# Mutations in a minibinder against a putative redox protein from Flavobacteriaceae

The target, a putative redox protein from Flavobacteriaceae: MEKVTAKIGAENYKTVVTSPTSEFITDMPIDEGGQNLGPKPKELLAAALAGCVAMTVKMYANRSKWLLDDVFVDVEIDTETTPGTTIFIKKVSFTGNLTDEQEKRLHVIAQKCPINKILQSPIIVK

The starting design, a minibinder of 69 residues: GYQDSGLSPEFWMVHGYAVADQMIDASGKASDELFEEAYDAVDRLLDNNHYDSEDAFIADVEAWLEAHL

A model of the two together, with the target as the first chain:
Amino acid sequence: MEKVTAKIGAENYKTVVTSPTSEFITDMPIDEGGQNLGPKPKELLAAALAGCVAMTVKMYANRSKWLLDDVFVDVEIDTETTPGTTIFIKKVSFTGNLTDEQEKRLHVIAQKCPINKILQSPIIVK
Amino acid sequence: GYQDSGLSPEFWMVHGYAVADQMIDASGKASDELFEEAYDAVDRLLDNNHYDSEDAFIADVEAWLEAHL
């Protein structure tokens, strides 16, 4: 079970988020009343998917002993095009000494990350 | 503990996919359909069962592949 704690005090909207191993700041942009000290909450949601995809692909390539160098992942969250529906748009690319078949397989694996699976499952927020 | 794998449980399917690829390639029966079928089986095994270790999960992946190759 993953657990994080967020704390916001007197400074709008500097929020310190703490995990068992790390700490970071989430905030709002200046034109939205914040101090721009870190990513917005929705950007953290996009980052969770982007990071999970990158790590999943790298873990797979390592176990397959493929010569993957970099993984680039862009994630956009669209809540406006289809009212009531949230669309996560991923763009993934790779560098390294990879065959076309290996690169094709990495794109398949990129769709299999744990965060992607969570986002496609029924979600209950209690 | 000592029985812990190099992956957290939510990433065990990555190891399963790699094992499936290796076994399918070694079988000489590789096809896009067989890879997709094997990946779906890896997902179903992990979703529908409780495993005490990564090794126990991988043993089931190998058993499924042996039965379907």

The site was mostly helical. One stretch of the target contributed Met59, Tyr60 and Arg63, while another placed Val108, Ile109, Cys113 and Pro114 among the basic residues Lys104, Arg105, Lys112 and Lys117. Helix 1 of the binder touched both stretches, and helix 2 lay against the second.

All structures and outcomes here came from a predictive model rather than measurement, and real binding may differ. Each mutant was made from the running best and compared with it, and mutations were carried forward only when the mutant ranked higher.

## p.Leu7Gly

Binder Leu7, in a loop, rested against target Met59 and Arg63, and p.Leu7Gly removed its side chain. The mutant ranked about level with the start. Gly7 made no lasting contact, while binder His15 gained a hydrogen bond to target Arg63. The leucine's packing therefore seemed dispensable or easily compensated.

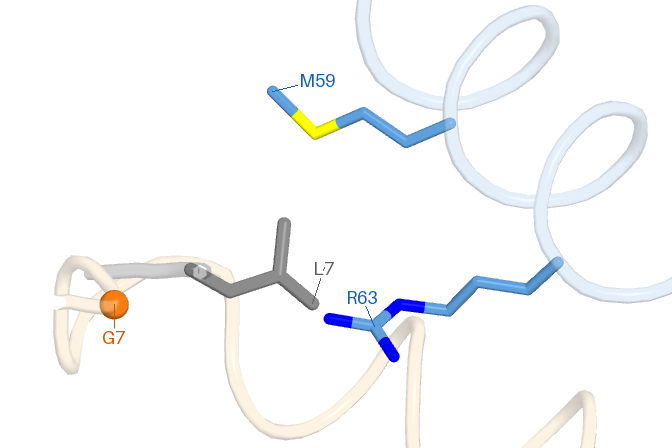
The p.Leu7Gly mutation beside target Met59 and Arg63, with the old residue gray, the new one orange and the target's residues blue. The close-ups each come from a single predicted structure, whose polar contacts are dashed; the description keeps to bonds found in a majority of the models.

## p.Leu7Phe and p.Phe35Leu

Here p.Leu7Phe enlarged the same loop residue, and p.Phe35Leu shrank a helix 2 side chain that lay against target Arg105. Predicted binding was essentially unchanged. Phe7 touched only target Met59, Leu35 scarcely reached Arg105, and the hydrogen bond from binder His15 appeared again. Both positions seemed tolerant, unless opposing effects had cancelled.

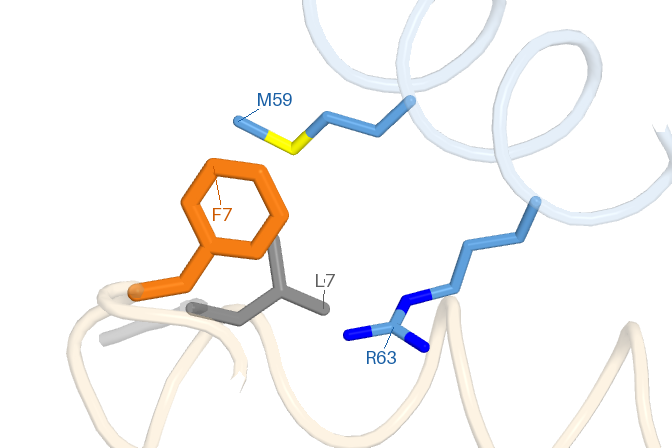
The p.Leu7Phe mutation with target Met59 and Arg63.

## p.Tyr2Arg and p.Leu7Val

The mutation p.Tyr2Arg changed a loop residue with no stable target contact, while p.Leu7Val shortened the leucine beside target Met59 and Arg63. This mutant ranked higher and became the running best. Arg2 remained unengaged, and Val7 only grazed Arg63. Binder His15 again bonded to Arg63, but it had done so in the earlier mutants without benefit, so the contacts did not explain the gain.

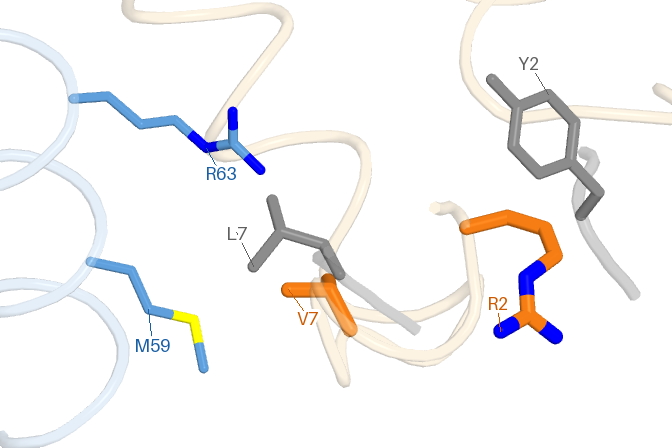
The p.Leu7Val and p.Tyr2Arg mutations with target Met59 and Arg63.

## p.Val14His and p.Asp32Tyr

In helix 1, p.Val14His replaced a valine seated on target Met59 and Tyr60; in helix 2, p.Asp32Tyr replaced an aspartate paired with target Lys104. The combination was predicted to diminish binding. His14 kept the valine's neighbours and binder Gln3 gained a backbone hydrogen bond to target Arg63, but Tyr32 found no partner. The cost may have come from the lost salt bridge, from a polar ring on a hydrophobic patch, or from both.

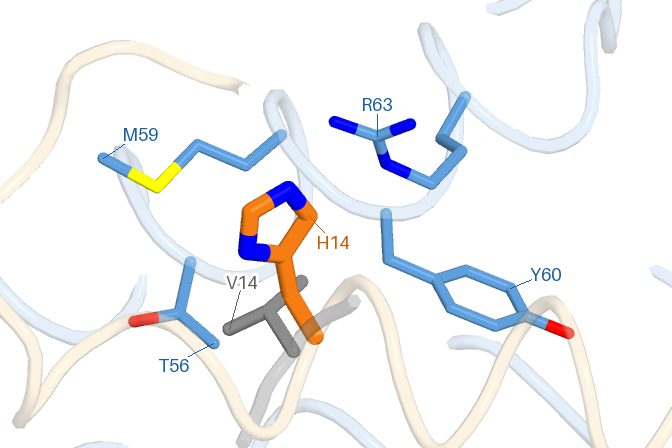
The p.Val14His mutation among target Thr56, Met59, Tyr60 and Arg63.

## p.Asp25Gln and p.Asp43Tyr

Binder Asp25 in helix 1 brushed target Arg105, and Asp43 in helix 2 formed a salt bridge with target Lys112. With p.Asp25Gln and p.Asp43Tyr, the design ranked lower. Gln25 lost touch with the target, Tyr43 leaned on target Lys117, and binder Met13 left target Cys113. New polar contacts from binder Tyr17, Glu36 and Tyr39 did not compensate, perhaps because removing negative charge was costly against so basic a surface.

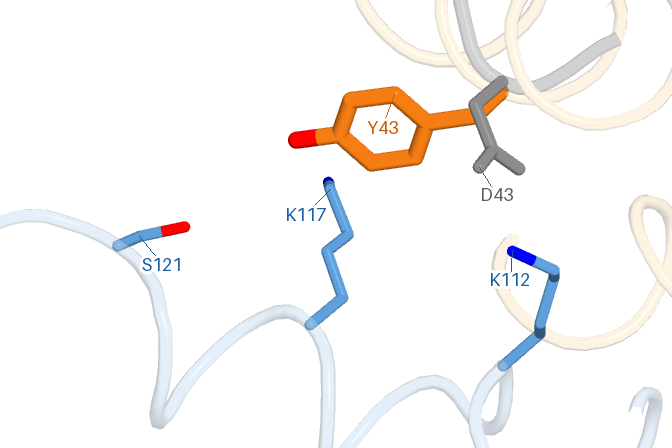
The p.Asp43Tyr mutation with target Lys112, Lys117 and Ser121.

## p.Phe11Leu and p.Met13Arg

In helix 1, binder Phe11 covered target Cys52, Met59 and Pro114, and binder Met13 lay on Cys113 and Pro114. Together, p.Phe11Leu and p.Met13Arg were predicted to diminish binding greatly. Leu11 retained only Met59, while Arg13 gave up the methionine's packing and sat near target Lys117. Lost hydrophobic contact and repulsion between positive charges were both plausible causes.

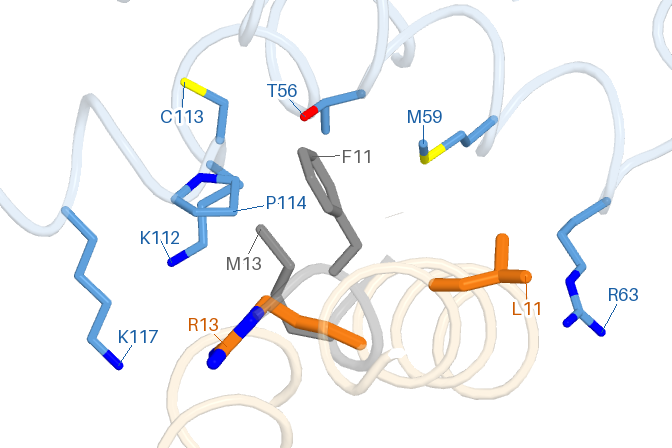
The p.Phe11Leu and p.Met13Arg mutations with target Met59, Cys113, Pro114 and Lys117.

## p.Val7Thr and p.Asp40Asn

The mutation p.Val7Thr put a hydroxyl on the loop residue that grazed target Arg63, and p.Asp40Asn neutralised a helix 2 partner of target Lys112. The mutant ranked lower. Thr7 touched Arg63 as lightly as valine had, whereas Asn40 kept only a marginal contact with Lys112. Loss of the salt bridge seemed the likelier cause, although it was not tested alone.

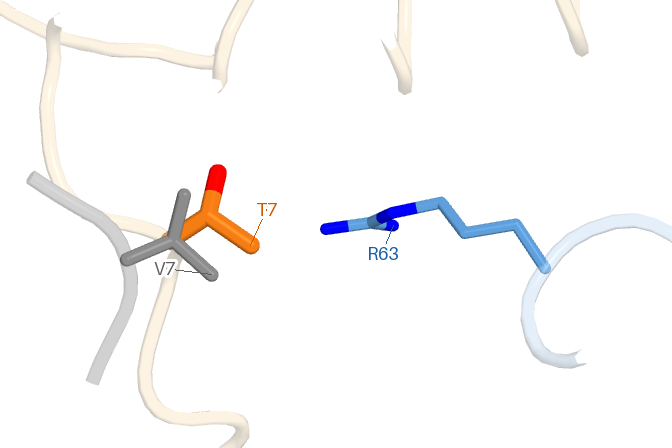
The p.Val7Thr mutation beside target Arg63.

## p.Tyr17Trp and p.Asp21Leu

Binder Tyr17 in helix 1 contacted target Tyr60, Ile109 and Lys112; a turn later, binder Asp21 hydrogen-bonded to Tyr60 and paired with Arg105. Introducing p.Tyr17Trp and p.Asp21Leu was predicted to diminish binding. Trp17 lost Ile109, and Leu21 made only packing contacts, with target Tyr60, Trp66 and Arg105. Other contacts shifted too, including loss of the salt bridge from binder Asp43. Added hydrophobic bulk apparently could not replace the original fit and polar pairing.

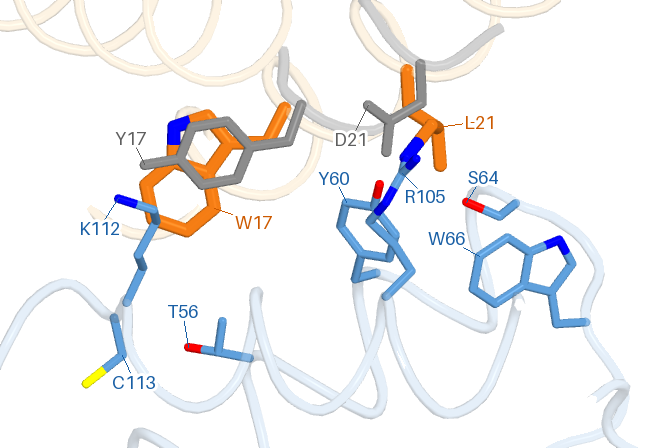
The p.Tyr17Trp and p.Asp21Leu mutations with target Tyr60, Trp66, Arg105 and Lys112.

## p.Phe11Met

On its own, p.Phe11Met exchanged the ring on target Cys52, Met59 and Pro114 for a flexible chain. The ranking hardly moved, and Phe11 stayed. Met11 held Met59 and Pro114 but not Cys52, while binder Met13 lost target Cys113 and binder Asp32 lost its salt bridge. A hydrophobic side chain spanning Met59 and Pro114 thus appeared sufficient, even without a ring.

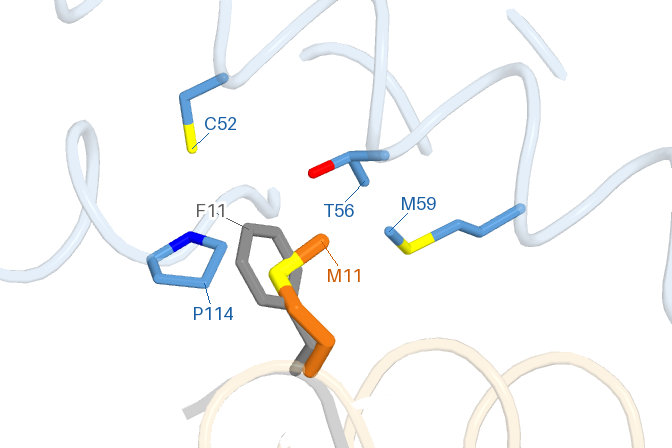
The p.Phe11Met mutation among target Cys52, Thr56, Met59 and Pro114.

## p.Glu10Arg

Binder Glu10 in helix 1 touched target Pro114 and lay near the like charge of target Glu2. Reversing its charge through p.Glu10Arg gave a mutant that ranked lower. Arg10 nevertheless kept Pro114 and formed a salt bridge with Glu2. These favourable-looking contacts left the decline unexplained.

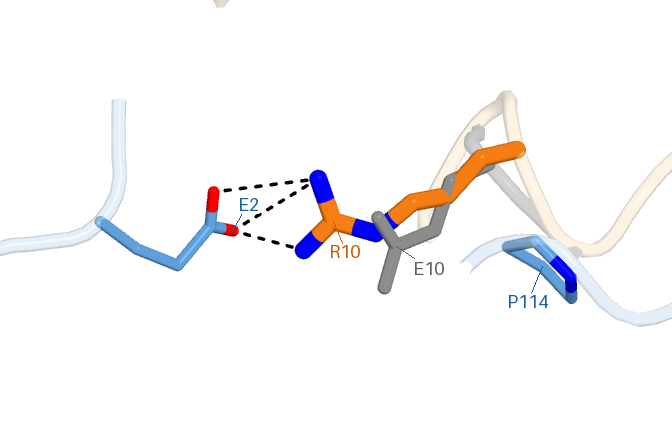
The p.Glu10Arg mutation with target Glu2 and Pro114.

## p.Glu10Asn and p.Glu54Asn

The mutation p.Glu10Asn shortened and neutralised the glutamate on target Pro114, while p.Glu54Asn replaced a helix 3 residue salt-bridged to target Arg63. This mutant ranked far lower. Asn10 only skimmed target Met59 and Pro114, and Asn54 had no stable partner. Binder Phe11, Met13 and Ala18 also lost packing on target Pro114, Cys113 and Tyr60, respectively, suggesting that the pair had disturbed the seating of helix 1.

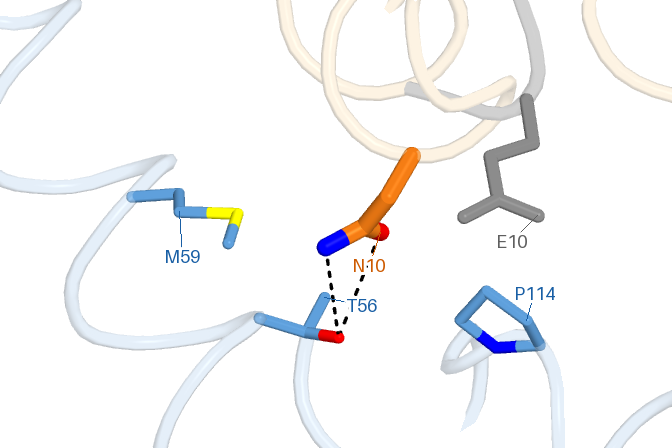
The p.Glu10Asn mutation with target Thr56, Met59 and Pro114, the old binder superimposed on the new pose.

## p.Glu10Tyr

With p.Glu10Tyr, an aromatic ring replaced the acid near target Glu2 and Pro114. The mutation was predicted to diminish binding. Tyr10 packed against target Thr56, Met59 and Pro114, and hydrogen-bonded to the Thr56 side chain and the backbone of Cys52 and Thr56. However, binder Phe11 lost Pro114 and binder Met13 lost Cys113, so the tyrosine may have gained its contacts at its neighbours' expense.

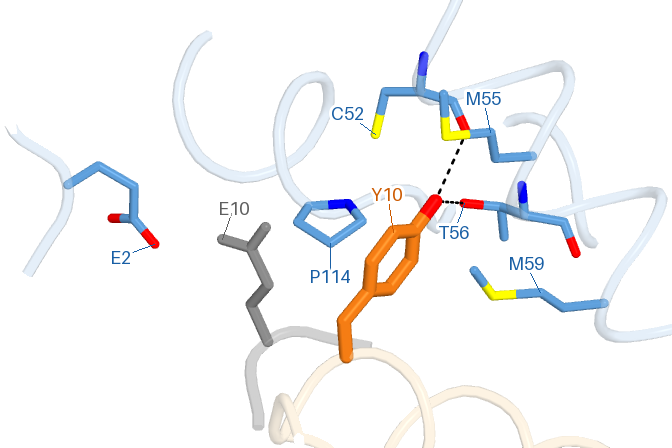
The p.Glu10Tyr mutation among target Cys52, Thr56, Met59 and Pro114.

## p.Arg2Tyr and p.Met13Gln

Here p.Arg2Tyr restored the starting residue at an unengaged loop position, and p.Met13Gln made the side chain on target Cys113 and Pro114 polar. The pair ranked lower. Tyr2 made no lasting contact, and Gln13 traded packing for a hydrogen bond to the backbone of target Lys112. That trade may have been poor, but the reversion could also have undone some of the earlier gain.

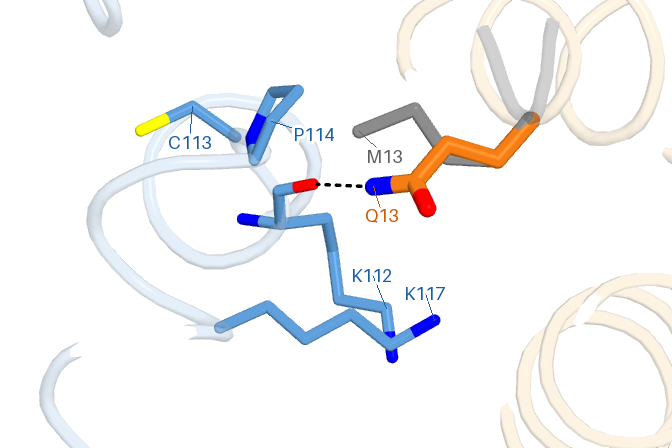
The p.Met13Gln mutation with target Lys112, Cys113, Pro114 and Lys117.

## p.Glu10Tyr and p.Met13Phe

Binder Glu10 and Met13 both touched target Pro114, with the methionine also reaching Cys113. Making both aromatic, through p.Glu10Tyr and p.Met13Phe, was predicted to diminish binding. Both rings met Pro114, Phe13 reached target Thr56 instead of Cys113, and binder Asp43 lost its salt bridge. Since p.Glu10Tyr had ranked lower alone, this showed only that phenylalanine did not rescue it.

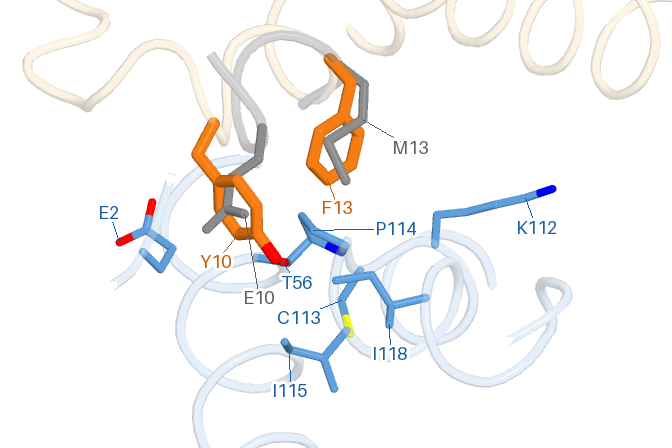
The p.Met13Phe and p.Glu10Tyr mutations with target Glu2, Thr56, Cys113 and Pro114.

## p.Asp25Phe and p.Ile58Leu

The mutation p.Asp25Phe replaced the helix 1 aspartate that brushed target Arg105, and p.Ile58Leu altered a helix 3 residue without stable target contact. The pair was predicted to boost binding and was carried forward. Phe25 lay against target Glu101 and Arg105, while Leu58 just reached target Arg63. Binder His15 and Glu54 lost their polar bonds to Arg63, and binder Asp21 its packing on Arg105. The ring may have helped by covering the aliphatic stems of charged side chains, though neither mutation was tested separately.

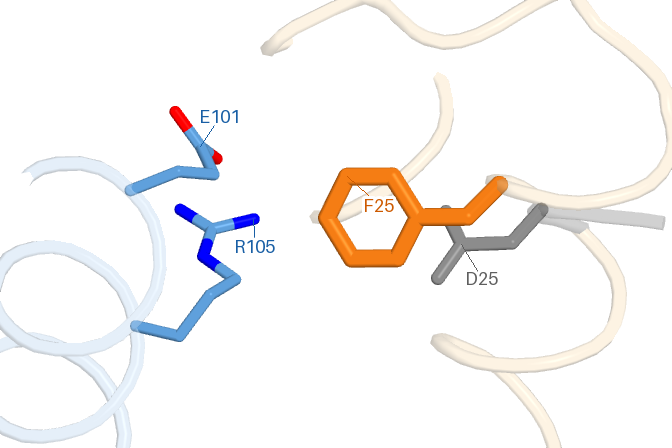
The p.Asp25Phe mutation with target Glu101 and Arg105.

## p.Ala18Gln

Binder Ala18 in helix 1 sat against target Tyr60 and Arg63, and p.Ala18Gln lengthened it. The mutant ranked alongside the running best and was not kept. Gln18 preserved the packing and added hydrogen bonds to target Arg63 and Ser64. These gains may have been offset, as binder Phe25 lost target Glu101 and binder Asp32 lost target Lys104.

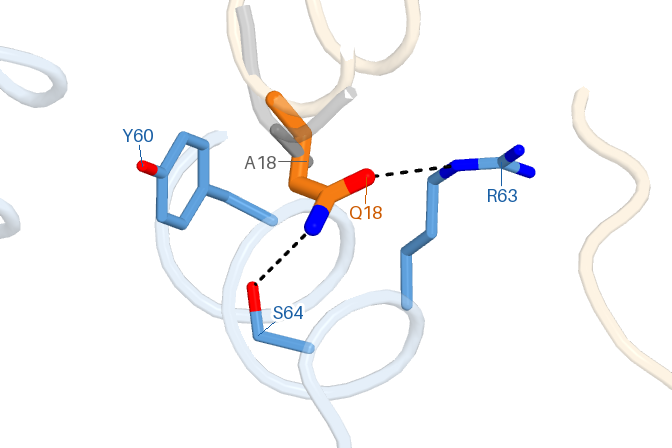
The p.Ala18Gln mutation with target Tyr60, Arg63 and Ser64.

## p.Tyr39His

In helix 2, p.Tyr39His put a smaller ring in place of a tyrosine resting on target Ile109 and Lys112. The mutant ranked higher and became the running best. His39 gave up that packing and hydrogen-bonded to Lys112. A neutral imidazole can accept a hydrogen bond from lysine, which may have suited this position better than the larger ring.

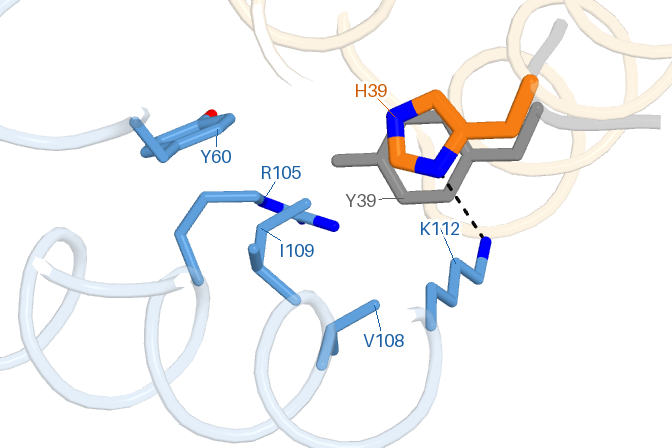
The p.Tyr39His mutation with target Arg105, Val108, Ile109 and Lys112.

## The design with p.Tyr2Arg, p.Leu7Val, p.Asp25Phe, p.Tyr39His and p.Ile58Leu

The best design overall carried these five mutations. It ranked far higher than the start, and its interface was predicted with confidence.

Its sequence: GRQDSGVSPEFWMVHGYAVADQMIFASGKASDELFEEAHDAVDRLLDNNHYDSEDAFLADVEAWLEAHL

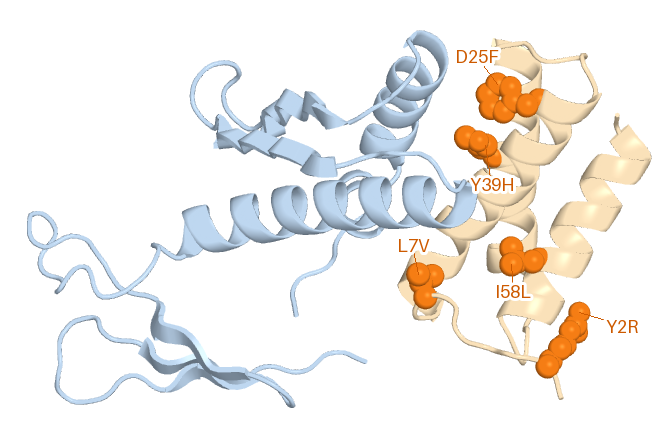
The whole final complex, with the target pale blue, the binder pale orange and the side chains that differ from the start as orange spheres.

## What the target wanted from a binder

The predictions favoured a hydrophobic face on binder helix 1: phenylalanine or methionine at position 11 across target Met59 and Pro114, Met13 on target Cys113 and Pro114, and Val14 and Tyr17 around target Tyr60, to which binder Asp21 hydrogen-bonded. They also favoured Phe25 near target Glu101. Except at position 11, these preferences rested on paired mutations.

On helix 2, the predictions favoured partners for the target's lysines. Binder His39 hydrogen-bonded to Lys112, while binder Asp32, Glu36 and Asp47 paired with Lys104, Lys112 and Lys117, respectively. Binder positions 7 and 18 tolerated changes in size.

The changes to avoid, as modelled, were polar residues at binder positions 13 and 14, greater hydrophobic bulk at 17 and 21 together, and loss of the acids at 32, 40 or 43, although each was seen only in combination. Binder Glu10 was also best left alone despite the nearby like charge: every mutant replacing it ranked lower, even when it gained a salt bridge or hydrogen bonds.